Q: The target is an Rrf2 family transcriptional regulator from Chloroflexota: MSIFQINRRTDYALRILIELAVQADVCLPAREISQRTNVPKAFLHKIMVDLARAGLIQTQPGPGGGLLLSVSTNQINMQQILEAMEGPICLNVCLLRPHECPRDQICPGHDFWGRLQTTIVQQLRATTLADLAAEAVQLRQQPRRRDHIPYVIPGQDVVVNSLPLLRKGEA

The starting binder is a nanobody: QLQLVESGGGLVQAGGSLRLSCTASGSSYFMGWFRQGPGKEREFVAVINVRRGNTYYVDSVKGRFTISRDNAKNTLYLQMNSLKSEDTAVYYCAASTEKSLIEYKYWGKGTRVTVSS

How does it sit on the target?

A: All the structures and binding effects here come from computation, not measurement. Numbering runs sequentially along each chain, without an antibody scheme.

Binder Y29, F30 and K99 meet the target loop around A24, while K99 and L101 form backbone hydrogen bonds to target A24 and V22, respectively. Binder F34, F44, Y56, L101 and I102 cover the target's helical face from A130 to Q141. Salt bridges join binder K62, K99 and E103 to target D131, D25 and R140, in that order.

Q: Each step is judged against the incumbent, the best design so far. Is the N49R variant a stronger binder?

A: No, it is predicted to be far weaker. Binder N49 only grazes target A24, and with arginine no reliable pose emerges. A long, charged side chain may not fit beside this loop.

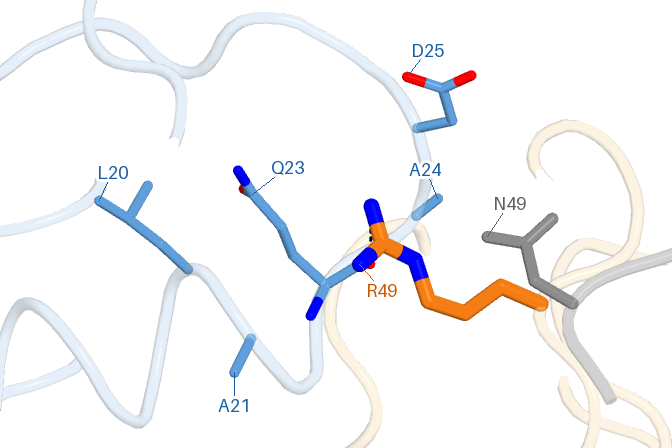
N49R near target Q23, A24 and D25, with the old side chain gray, the new one orange and target residues blue. Throughout, dashed lines are the polar contacts of just the one model drawn; the text counts only contacts that most of the models share.

Q: Does K99G increase binding, decrease it or leave it unchanged?

A: It decreases predicted binding, and the pose becomes uncertain. Lysine rests against target A24 and D25 and pairs with the latter's charge. Glycine offers no side chain, and its flexibility may also loosen the backbone bond to A24.

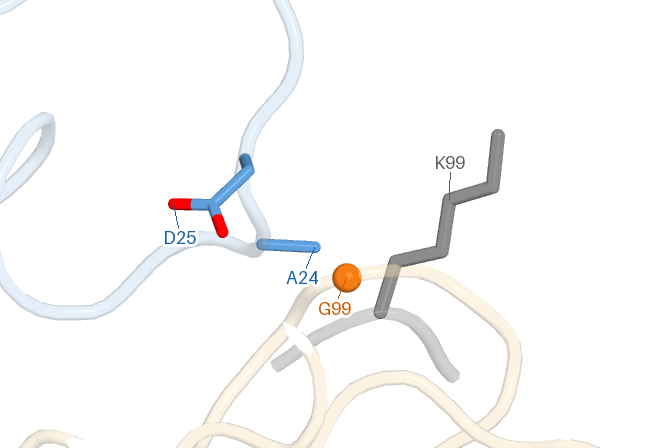
K99G beside target A24 and D25.

Q: Is binding preserved with Y56Q?

A: No, modelled binding is greatly reduced. The tyrosine lies on target A130 and A133, whereas the variant has no dependable placement. Flexible, polar glutamine probably covers these small alanines poorly.

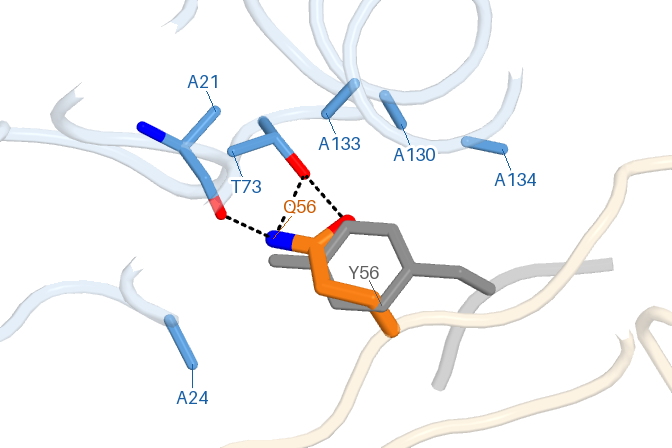
Y56Q with target A21, T73, A130 and A133.

Q: Does F30Y make a stronger binder than the incumbent?

A: No, a much weaker one is expected, with no settled pose. Binder F30 sits against target Q23 and A24. Tyrosine adds only a hydroxyl, so there may be no room for a longer rigid side chain.

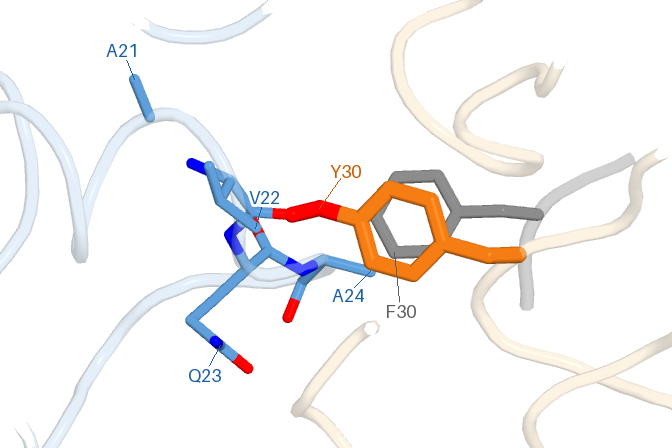
F30Y beside target Q23 and A24.

Q: How would you classify the effect of Y29K?

A: As a large predicted decrease. Binder Y29 leans on target A24, and the lysine variant cannot be placed reliably. Trading a ring for a charge plausibly costs that nonpolar contact.

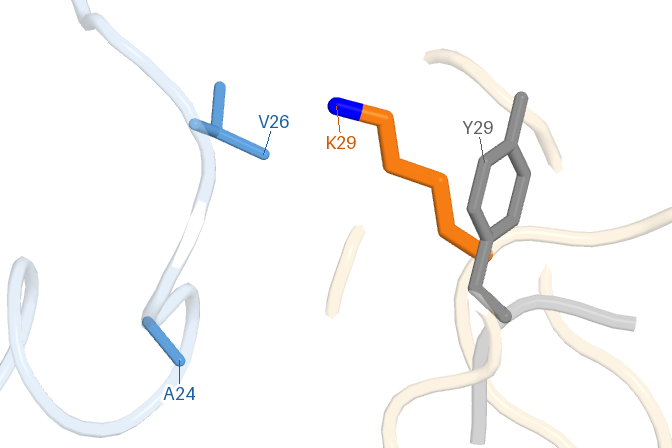
Y29K near target A24 and V26.

Q: Does binding hold up with Y56H?

A: No, computed binding falls sharply, leaving no clear pose. Histidine is aromatic but smaller and more polar than tyrosine, which suggests that a ring alone is not enough against target A130 and A133.

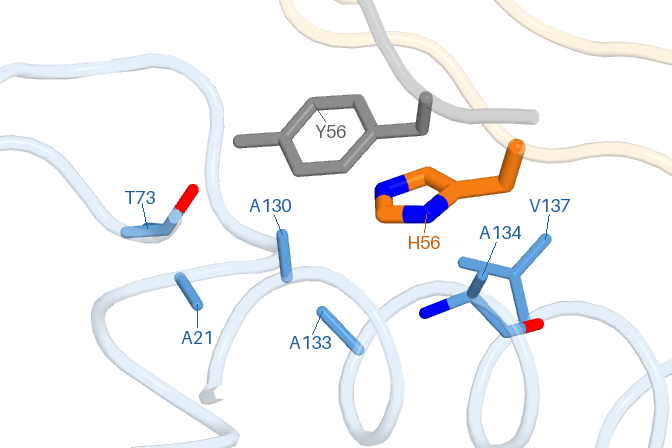
Y56H with target T73, A130 and A133.

Q: Is Y29D stronger than the incumbent?

A: No, it is predicted to be far weaker, and its placement is unresolved. With either charge faring badly here, the likelier cause is losing tyrosine's contact with target A24.

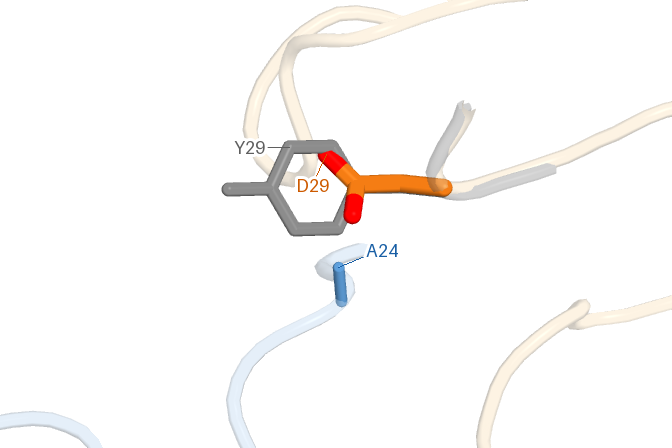
Y29D beside target A24, with the variant overlaid on the earlier design's pose.

Q: Which way does Y56G move binding, if at all?

A: Steeply down in the prediction, without a trustworthy pose. Glycine removes the side chain covering target A130 and A133. Together with glutamine and histidine, it points to a need for tyrosine's size and shape.

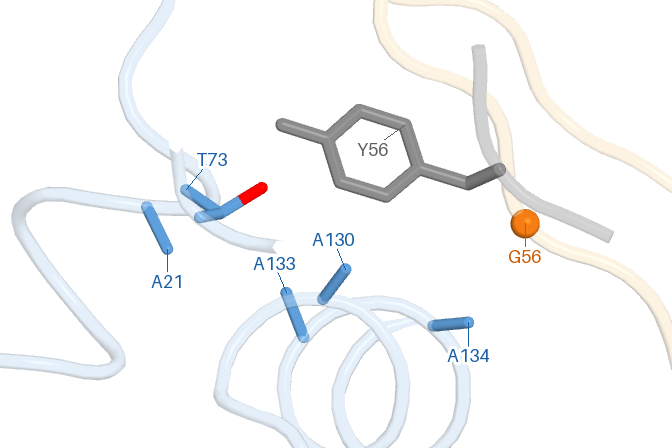
Y56G with target A130, A133 and A134.

Q: Is binding retained with K99W?

A: No, it is expected to drop greatly, and no convincing complex forms. Tryptophan cannot replace lysine's salt bridge to target D25, and its bulk may crowd the loop. The starting design remains the incumbent.

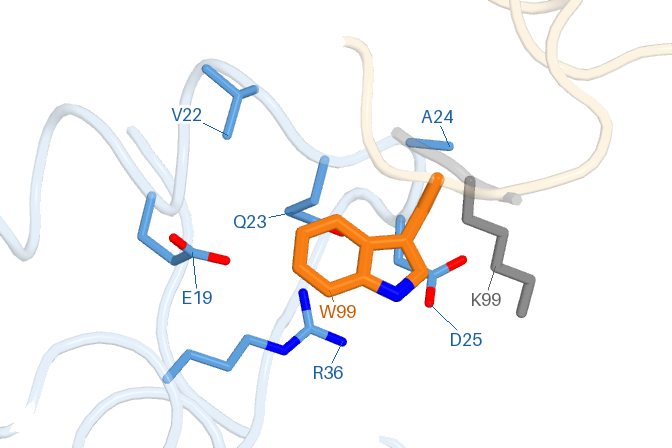
K99W overlaid on the earlier design's pose, near target A24, D25 and R36.

Q: Do N54D and K99R together give a stronger binder?

A: Yes, stronger by prediction, and both replacements carry forward. Binder N54 has no consistent contact, but D54 hydrogen-bonds to target S72 and touches T73. Binder R99 keeps the backbone bond to target A24 and the salt bridge to D25, though it stops packing against A24. The new polar contact and retained charge may both matter, but this step cannot separate them.

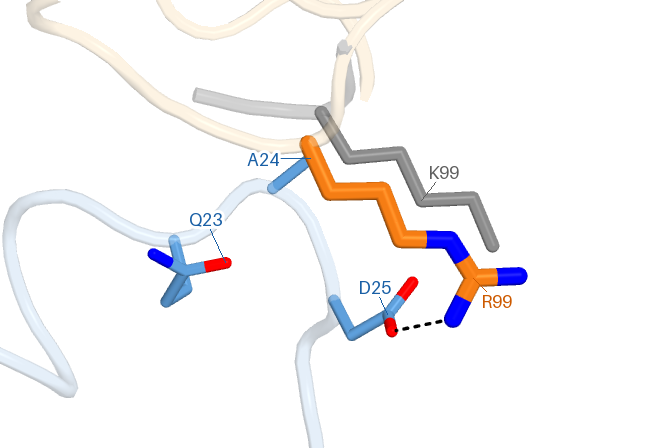
K99R beside target Q23, A24 and D25.

Q: How do you classify T55V combined with L101F?

A: As a large decrease in modelled binding, with no reliable pose. Binder T55 only brushes target A130, while L101 nestles among target V22, A133 and V137. A rigid phenyl ring might fit poorly there, but either replacement could be responsible.

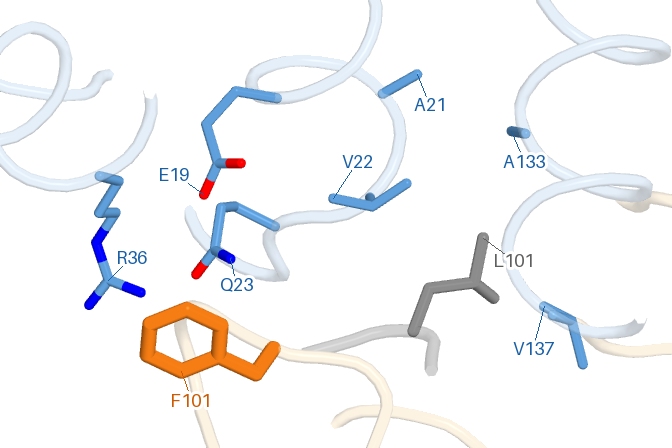
L101F overlaid on the earlier design's pose, among target V22, A133 and V137.

Q: Is binding preserved with S100Y?

A: No, it is predicted to be much reduced. Serine lightly touches target V22 and Q23, and the tyrosine variant finds no clear position. Its bulk may disturb the backbone bonds made by its binder neighbours, R99 and L101.

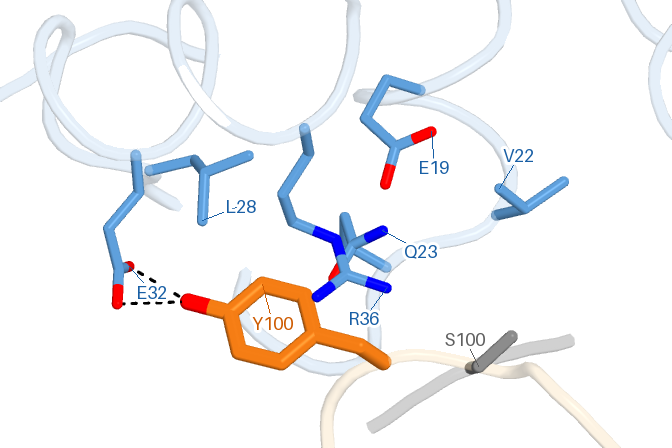
S100Y near target E19, V22 and Q23.

Q: Does L101M bind more strongly than the incumbent?

A: Yes, in the model, and it joins N54D and K99R in the incumbent. Like leucine, methionine bonds to the backbone of target V22 and contacts V22, A133 and V137. Elsewhere, binder Y56 trades a hydrogen bond to target A21's backbone for one to T73, binder I102 reaches target V22, and binder R51 loses a salt bridge to target D25. The unbranched chain may let the interface resettle, though its own contacts do not explain the gain.

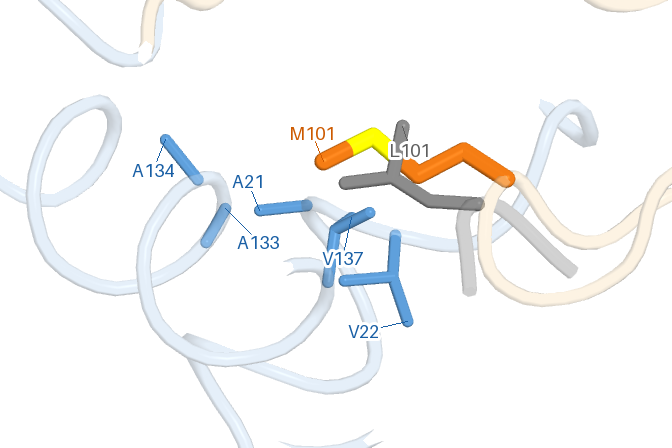
L101M among target V22, A133 and V137.

Q: Is binding increased, decreased or unchanged by F30Q?

A: Predicted binding is increased, so the replacement stays. Glutamine keeps phenylalanine's contact with target A24 but not Q23. Binder V47 now touches target V137, binder R51 regains target D25, and binder R52 hydrogen-bonds to target Q23's backbone. Meanwhile, binder Y29 leaves target A24, and binder R99 loses its packing and salt bridge with target D25. A slimmer, flexible side chain may permit a rearrangement that phenylalanine and tyrosine hinder.

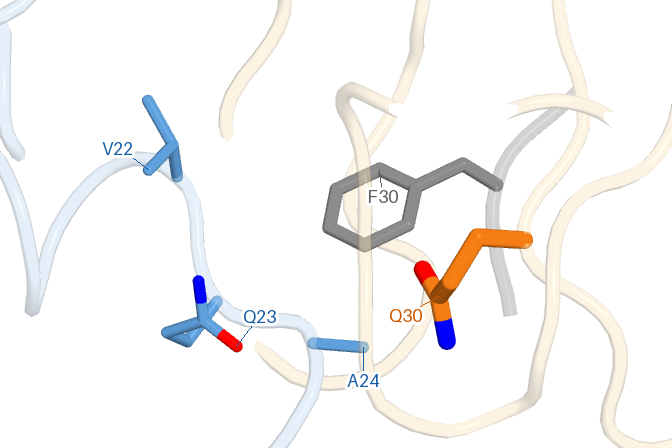
F30Q beside target V22, Q23 and A24.

Q: Is binding preserved with E103D?

A: Yes, computed binding is essentially preserved, and the incumbent keeps E103. The shorter aspartate retains the salt bridge to target R140 without packing against it, and binder R99 regains its bridge to target D25. Charge seems to matter more than length here.

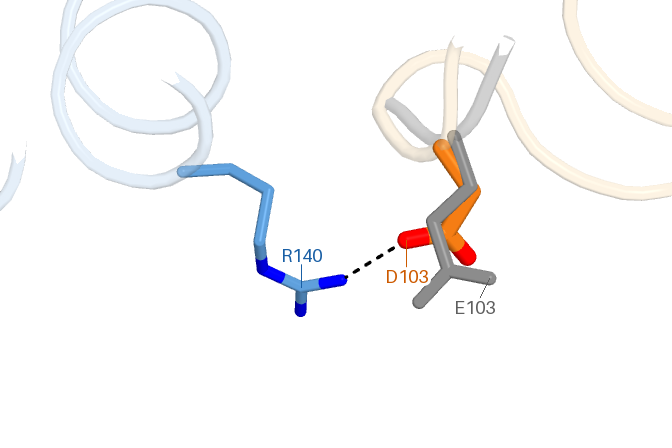
E103D beside target R140.

Q: Is the I102L variant a stronger binder?

A: Yes, it is predicted to be stronger and becomes the incumbent. Leucine keeps isoleucine's contacts with target V22, V137 and R140 and its backbone hydrogen bond to Q141, and adds contact with A136. Branching farther from the backbone probably suits this surface better.

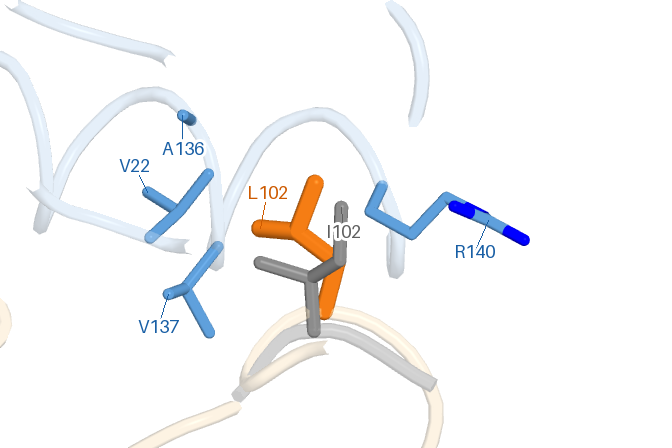
I102L among target V22, A136, V137 and R140.

Q: Which design is best overall?

A: The one carrying F30Q, N54D, K99R, L101M and I102L, which has a confidently modelled interface and is predicted to bind far better than the start: QLQLVESGGGLVQAGGSLRLSCTASGSSYQMGWFRQGPGKEREFVAVINVRRGDTYYVDSVKGRFTISRDNAKNTLYLQMNSLKSEDTAVYYCAASTERSMLEYKYWGKGTRVTVSS

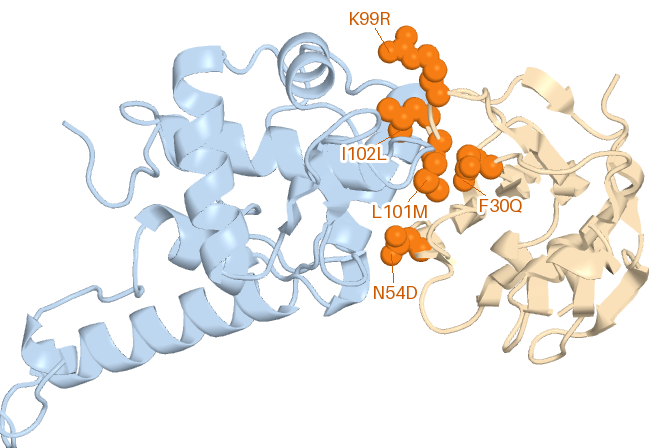
The whole final complex, with the target pale blue, the binder pale orange and side chains that differ from the start as orange spheres.

Q: What does this target want from a binder?

A: The predictions favor nonpolar cover for the target's alanine-rich helical face, V137 and nearby V22, supplied by binder F44, V47, Y56, M101 and L102. Shape counts: tyrosine is preferred at 56, methionine at 101 and leucine at 102.

Along the target's V22 to A24 stretch, they favor backbone pairing through binder 99 and 101, asparagine at 49 bonding to target Q23's backbone, and glutamine over a ring at binder 30. Polar contacts complete the site: binder D54 bonds to target T73, while binder R51, K62, R99 and E103 pair with target D25, D131, E32 and R140, respectively. Either acid serves at binder 103.

On the binder backgrounds tried, the predictions disfavor charge at 29, tyrosine at 30 or 100, arginine at 49, smaller residues at 56, glycine or tryptophan at 99, and T55V combined with L101F.